The target is a thiol-disulfide isomerase, or thioredoxin, from Halobacteria. Its binding site consists mostly of loops, flanked by helical residues.

Target sequence: MTGVRRRELLGAVAAATTVATAGCNSLGRTLTGDDGDDPESVTVETIDASGSRAGSTVVPEPGRVTFVEFFATTCPICASQMSVVGDAYRQTGEDVQFLSVTSEPVGLTVSREDVAAWWDDHDGGWPVGVDDGVALARKYGATSIPTAVVVAPDGTVAWSHTGRTTASRIVAEIRAAGGDSTP

Starting design, a 69-residue helical minibinder: DEDEKLLDMMEFYYMNYERFRRRRRGGDDDDDYDNYLYYKKELKFMIRYLKRKDRKLYRRFLRRIRRLQ

Here is the predicted structure of the unmutated complex.
Amino acid sequence: MTGVRRRELLGAVAAATTVATAGCNSLGRTLTGDDGDDPESVTVETIDASGSRAGSTVVPEPGRVTFVEFFATTCPICASQMSVVGDAYRQTGEDVQFLSVTSEPVGLTVSREDVAAWWDDHDGGWPVGVDDGVALARKYGATSIPTAVVVAPDGTVAWSHTGRTTASRIVAEIRAAGGDSTP
Amino acid sequence: DEDEKLLDMMEFYYMNYERFRRRRRGGDDDDDYDNYLYYKKELKFMIRYLKRKDRKLYRRFLRRIRRLQ
Repeated sequence: MTGVRRRELLGAVAAATTVATAGCNSLGRTLTGDDGDDPESVTVETIDASGSRAGSTVVPEPGRVTFVEFFATTCPICASQMSVVGDAYRQTGEDVQFLSVTSEPVGLTVSREDVAAWWDDHDGGWPVGVDDGVALARKYGATSIPTAVVVAPDGTVAWSHTGRTTASRIVAEIRAAGGDSTP
Repeated sequence: DEDEKLLDMMEFYYMNYERFRRRRRGGDDDDDYDNYLYYKKELKFMIRYLKRKDRKLYRRFLRRIRRLQ
């Protein structure tokens, strides 16, 4: 009774036969992942607020263009940029991961309810989350607020900008990052 | 662990408080001053909280920032 699923190690075999393209990378992968200082994705907890439903999401989501706005509820420039980011959101397709995050110590210096109230007061209408433990800010060096980051589907940073910007600039950078410039 | 997460956050705030403190003296724009005040205010609150509520964790924080100096 050996219900044997001879799990063929197909991962190790030429079953994928991607041999040529990445000849030597087959093994660098096992080691570079262990440096661990820069995880490929960070889990962000979203909150219940206008246009945002509480949940958990992975940022950046592999294979999508990701836009992240870093803000704080006590940041006047962040408040003035809300209409800009909202305009960009309304011009952005659903295939883009689009969110704002605060790295504020939620649960200590500010409550989730305070963040939600601020969000509503400033016409928030898209997903908003908490960068718990500043993991995402650390990953992208988002130390000035506000900071906008666009991440390409392969996880590379396509654009990063601190301070004021425009909706047309945000949309252009999102499109450039997701421009599968083929067909 | 929650304690390590809080210490990571406080360390991040300490580093950026120092960074913007130095940049502000360089005569940069008002955005550097606003970022300085933000990090200063949040860090001071967290320090005061730990000193009252968890002196052991506060000492761990002090050890972390000593290594940065």

Binder helix 1 lies against target D132, G133, V134, A137 and R138 and extends to T143 and S144. Helix 2 covers the target loop from E104 to T109 and also meets A72, I77, T143 and I145. All structures and outcomes here are computed rather than measured, so every statement about binding is a prediction from a modelled interface. Each mutant is made from the best design so far and compared with it.

## Mutant 1: M9T + M15I

Introducing M9T + M15I into helix 1 increases the binder's predicted affinity. Binder M9 rests against target P105 and G133, whereas the shorter threonine only grazes these and V134. Position 15 has no lasting target contact before or after. A smaller residue may fit better at position 9, but the contacts do not explain the gain, and neither replacement is tested alone. Both are carried forward.

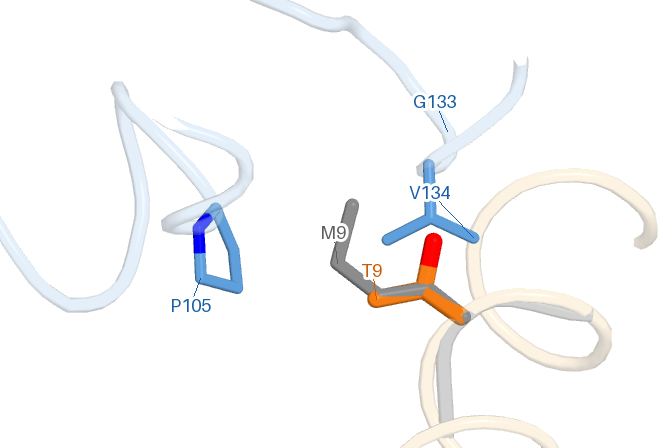
M9T beside target P105, G133 and V134, with the old side chain in gray, the new one in orange and target residues in blue. Throughout, dashed lines are the polar contacts of just the one model drawn; some don't hold up in repeat predictions, and the text doesn't count them.

## Mutant 2: N16R + F20S

N16R + F20S is predicted to impair binding severely and is dropped. In helix 1, R16 keeps the asparagine's contact with target T143 and adds a hydrogen bond to its backbone, but S20 loses the phenylalanine's packing against T143 and S144. The binder shifts, loosening contacts with target E104 and T109. Loss of the aromatic ring is a plausible cause, although the bulkier arginine may contribute.

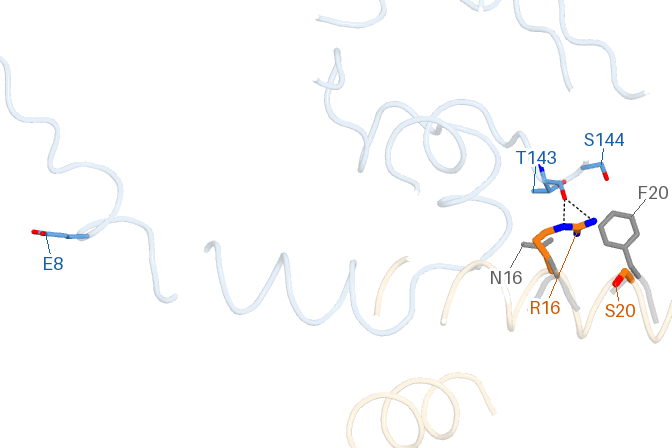
N16R + F20S with target E8, T143 and S144.

## Mutant 3: M46L

M46L brings no real change in predicted binding and is not kept. Methionine and leucine at this helix 2 position both lie against target P105 and L108, although the pose moves. This nonpolar patch appears to accept either hydrophobic side chain.

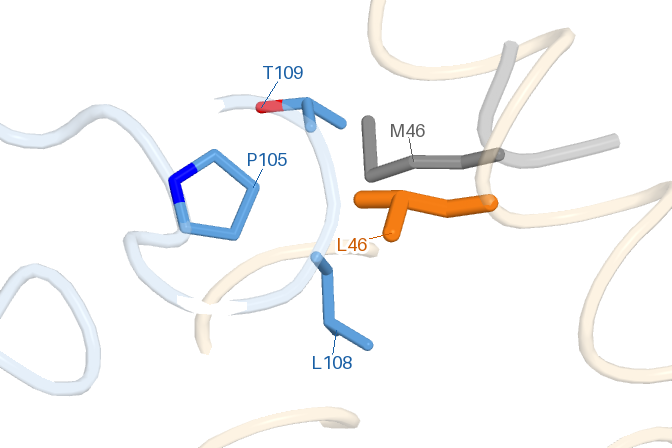
M46L with target P105, L108 and T109.

## Mutant 4: G27D

In the G27D mutant, modelled binding is about as strong as in the best design so far. The pose changes, but neither residue in this binder loop holds a contact with the target, so the added charge has no evident partner. Glycine stays.

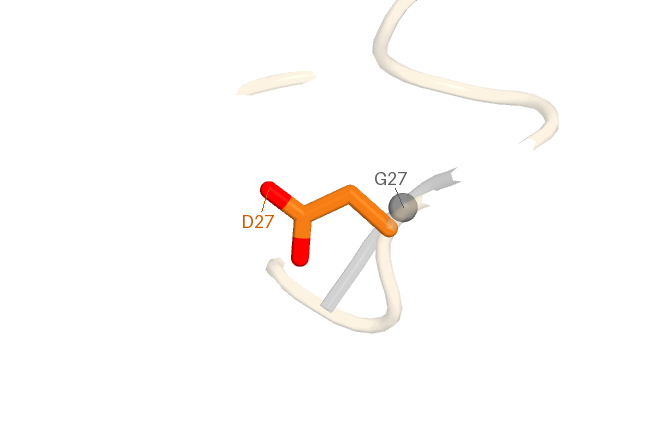
G27D, with no target residue near enough to be drawn.

## Mutant 5: R23G

R23G appears neutral for predicted binding and is set aside. Neither residue at this helix 1 position engages the target consistently, which suggests that the arginine contributes little to the interface.

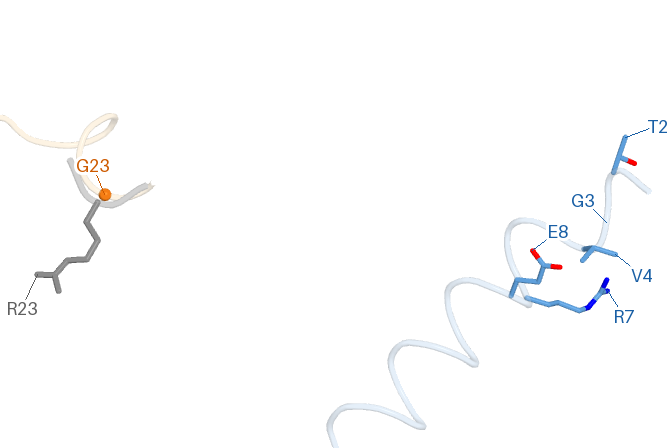
R23G with target T2, G3, V4, R7 and E8.

## Mutant 6: D8F + F20W

Introducing D8F + F20W leaves predicted affinity essentially unchanged. In helix 1, F8 only brushes target R138, as the aspartate does. W20 keeps the contact with target S144 and trades packing against T143 for a hydrogen bond to its backbone, while the pose adjusts and binder N35 gains a hydrogen bond to S144. Position 20 seems to tolerate a larger aromatic ring, at least in this pairing. Neither replacement is kept.

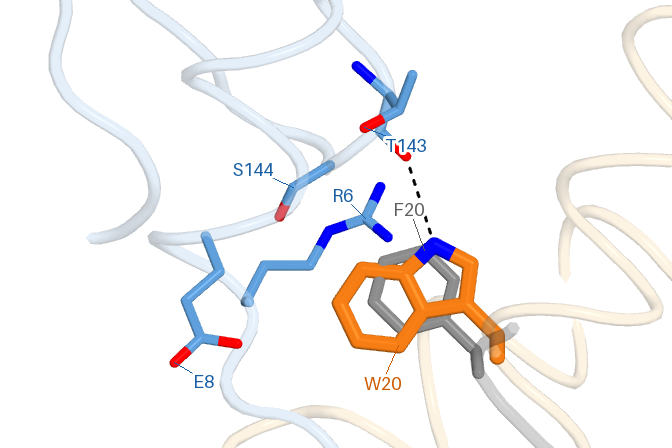
F20W with target R6, E8, T143 and S144.

## Mutant 7: K5E + R19Q

K5E + R19Q is expected to make little difference to binding and is not adopted. Reversing the charge at binder position 5 removes a salt bridge to target D132 and leaves only a light touch on G133. Further along helix 1, Q19 loses the arginine's marginal contact with target T143, and the binder repositions. The salt bridge appears dispensable, as solvent-exposed ion pairs often are.

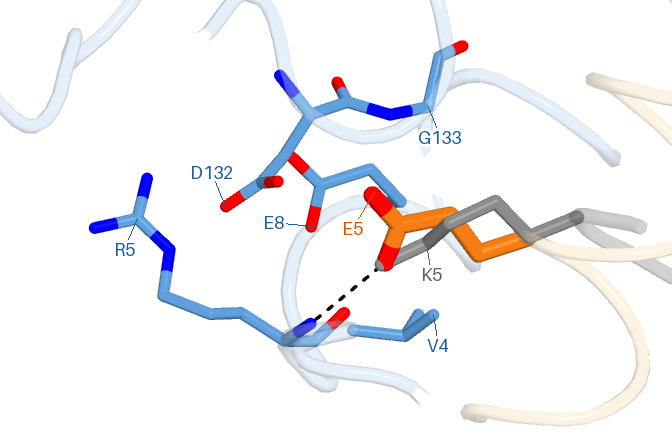
K5E with target residues including D132 and G133.

## Mutant 8: R19N

R19N is level with the best design so far in predicted binding and is not retained. Asparagine gives up the arginine's faint contact with target T143, which is apparently worth little.

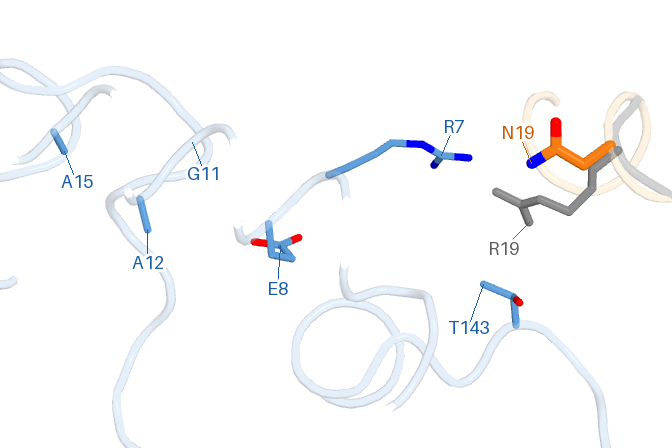
R19N with target residues including E8, A12 and T143.

## Mutant 9: R19H

In the R19H mutant, computed binding is about as strong as before. The pose moves, and histidine makes no stable contact with target T143 or any other residue. Like glutamine and asparagine, it suggests that position 19 is peripheral. Arginine stays.

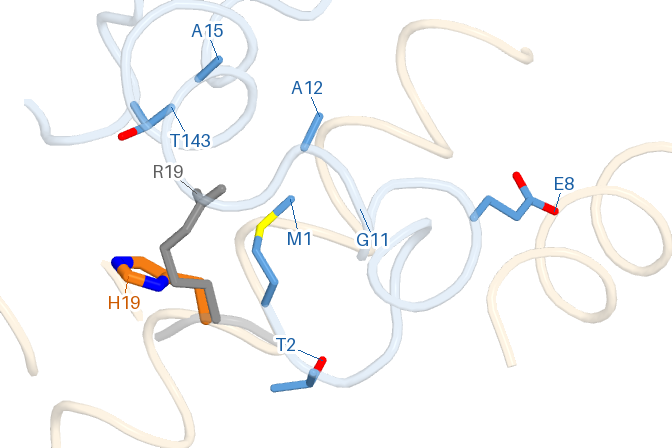
R19H with target residues including E8, A15 and T143.

## Mutant 10: Y39N

Y39N is a large loss for predicted binding and is rejected. Y39, in binder helix 2, lies against target T143 and hydrogen-bonds to its backbone. The much shorter asparagine does neither and only skims target T74. The binder settles differently, losing the hydrogen bond from its Y13 to the target S103 backbone and the contact of its F20 with target S144. New contacts, including a salt bridge from binder D8 to target R138, do not compensate. The tyrosine probably anchors the pose.

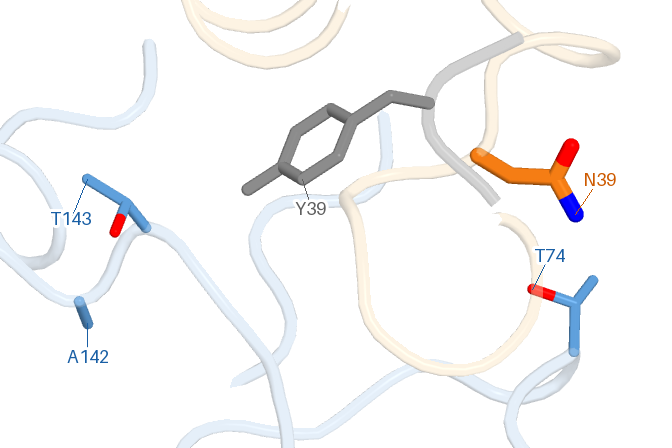
Y39N with target T74, A142 and T143.

## Mutant 11: R23Y

Introducing R23Y leaves modelled affinity about the same, and it is not kept. Despite a shift in pose, tyrosine finds no more lasting contact than arginine or glycine, so position 23 seems to lie outside the interface.

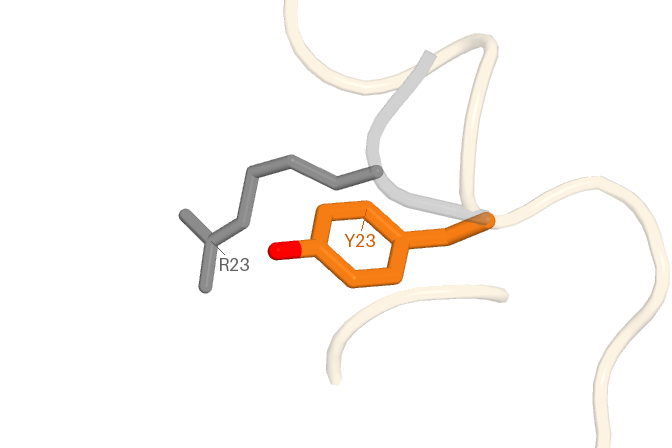
R23Y, with no target residue within drawing range.

## Mutant 12: D8W + E11L

D8W + E11L is predicted to impair binding and is discarded. In helix 1, W8 replaces a slight contact with target R138 by fuller packing against R138 and target L31. L11 also grazes L31, where the glutamate has no regular partner. The added hydrophobic contact does not explain the decline. The altered pose or the removal of acidic side chains may matter, but neither replacement can be singled out.

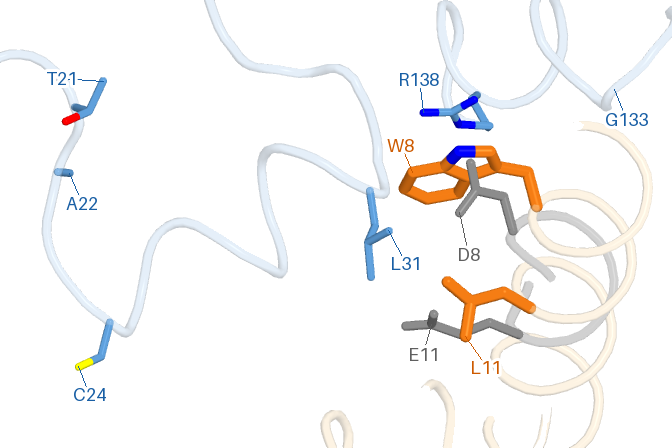
D8W + E11L with target residues including L31, G133 and R138.

## Mutant 13: Y39Q

Y39Q is a large predicted regression from the best design so far, and tyrosine stays. Glutamine preserves the hydrogen bond to the target T143 backbone but not the packing against that residue. As the pose shifts, binder Y13 again loses its bond to target S103, and binder Y38 leaves target E104. A hydrogen bond alone thus seems insufficient: both replacements at position 39 point to a need for the ring's bulk and rigidity.

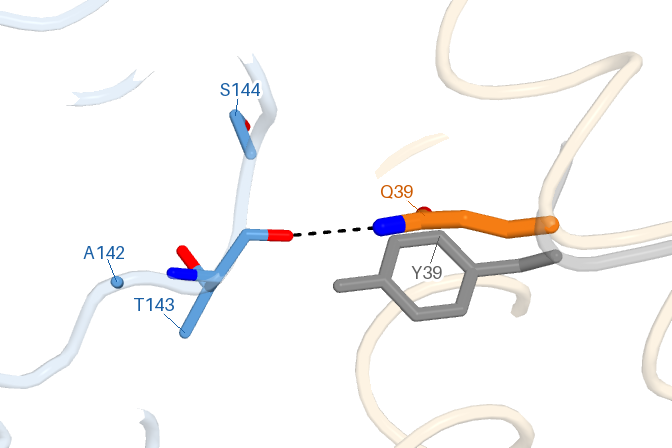
Y39Q with target A142, T143 and S144.

## Mutant 14: E42D

In the E42D mutant, predicted binding is stronger than in the best design so far. The aspartate in helix 2 keeps the glutamate's hydrogen bond and packing with target T109 and adds contact with P105. Elsewhere, binder D8 forms a salt bridge with target R138. Both acids sit close to the like-charged target E104, so repulsion is not obviously relieved; the shorter side chain may simply fit this loop better. E42D is carried forward.

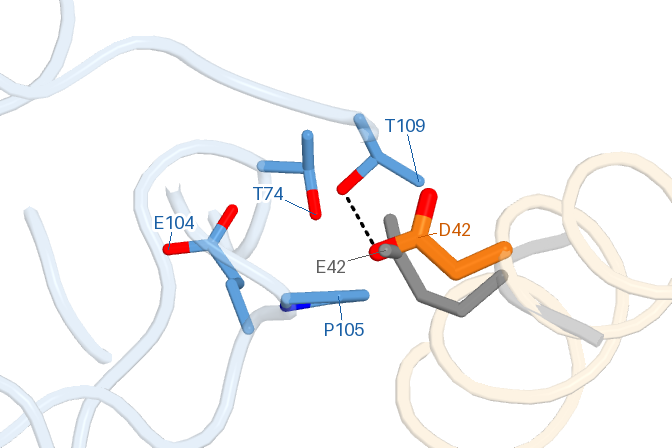
E42D with target T74, E104, P105 and T109.

## Mutant 15: D8N

D8N appears neutral for modelled binding and is not adopted. The uncharged amide loses the salt bridge to target R138 and, in a shifted pose, only brushes G133, V134 and R138. That bridge is therefore unlikely to be the main source of the preceding gain.

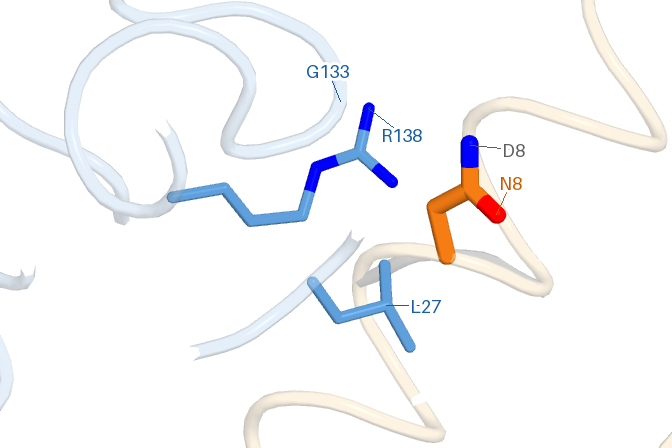
D8N with target L27, G133 and R138.

## Mutant 16: D42G + R67V

Introducing D42G + R67V leaves predicted affinity roughly unchanged. Glycine gives up the aspartate's contacts with target P105 and T109, while binder Y13 and M46 lose their hold on target S103 and P105, respectively. Position 67, in helix 3, has no stable target contact either way. Removing a negative charge beside target E104 may offset these losses, although an effect of R67V cannot be excluded. The pair is not kept.

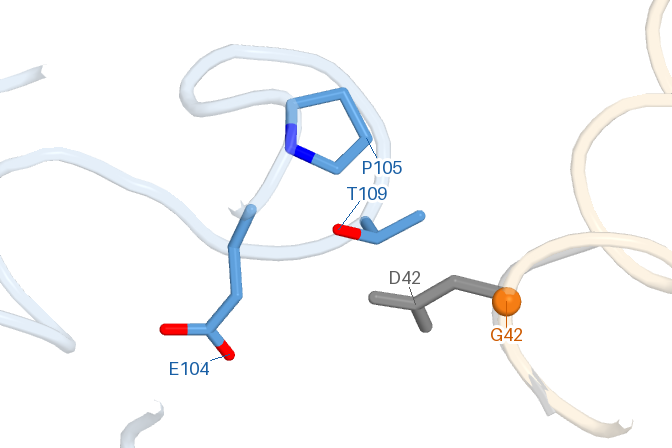
D42G with target E104, P105 and T109.

## Mutant 17: D34M

D34M is expected to make no appreciable difference to binding. The aspartate in helix 2 only skirts target P76 and I77, whereas methionine nestles against both and reaches C75 and I145 as the pose shifts. The contacts do not explain why this extra nonpolar packing yields nothing. Aspartate stays.

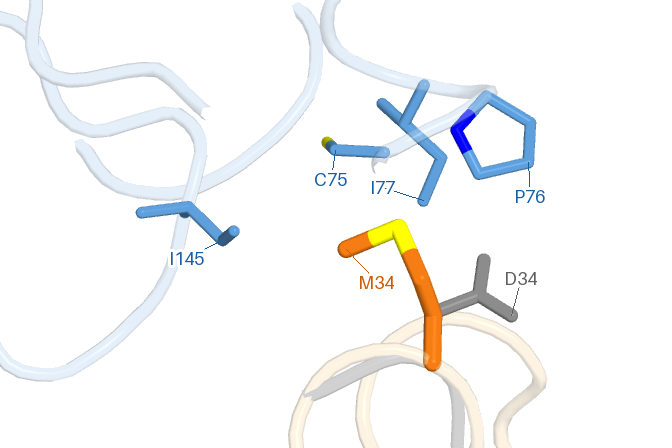
D34M with target C75, P76, I77 and I145.

## Mutant 18: D8N + D42E

D8N + D42E falls far below the best design so far in predicted binding and is rejected. N8 loses the salt bridge to target R138. E42 keeps its hydrogen bond to target T109 and remains near E104 but loses contact with P105, and binder N35 parts from target S144. Because D8N alone is neutral, the return to glutamate is the likelier cause, though the replacements may reinforce each other.

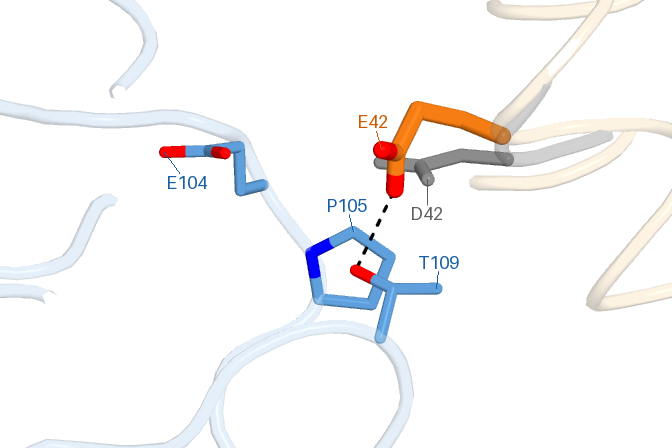
D42E with target E104, P105 and T109.

## Final design

The best design overall is mutant 14, which carries M9T + M15I + E42D. Its predicted binding is far better than that of the starting design, and its interface is modelled with confidence.

Final sequence: DEDEKLLDTMEFYYINYERFRRRRRGGDDDDDYDNYLYYKKDLKFMIRYLKRKDRKLYRRFLRRIRRLQ

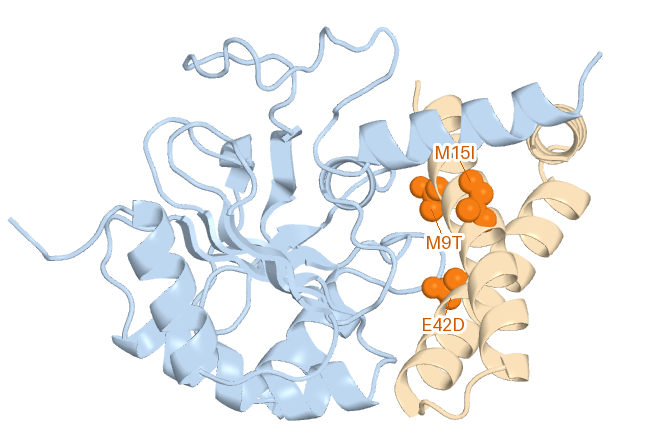
The final complex, with the target in pale blue, the binder in pale orange and the side chains that differ from the start as orange spheres.

## What the predictions favor

The predictions favor aromatic side chains against target T143 and S144. The clearest case is binder Y39, which combines ring packing with a hydrogen bond to the target backbone. Position 20 appears to suit phenylalanine or tryptophan, although that evidence comes from paired replacements. Beside target E104, P105 and T109, position 42 does better with aspartate than glutamate; since glycine is also tolerated in a pair, avoiding the longer acid may matter more than any contact aspartate makes. Position 46 accepts methionine or leucine, and T9 with I15 is favored over the original methionines.

The rest of the modelled interface is not tested by replacement. Binder F12 covers target V134, A137, R138 and T143, binder Y38 meets A72 and I145, and binder F45 and Y49 lie over L108. Binder Y13 and N35 hydrogen-bond to the target backbone at S103 and I145, respectively.

The salt bridges from binder positions 5 and 8 each seem dispensable, and the replacements tried at 19, 23, 27 and 34 offer no predicted gain. The changes to avoid are a polar amide in place of Y39, glutamate at position 42, and the combinations N16R + F20S and D8W + E11L.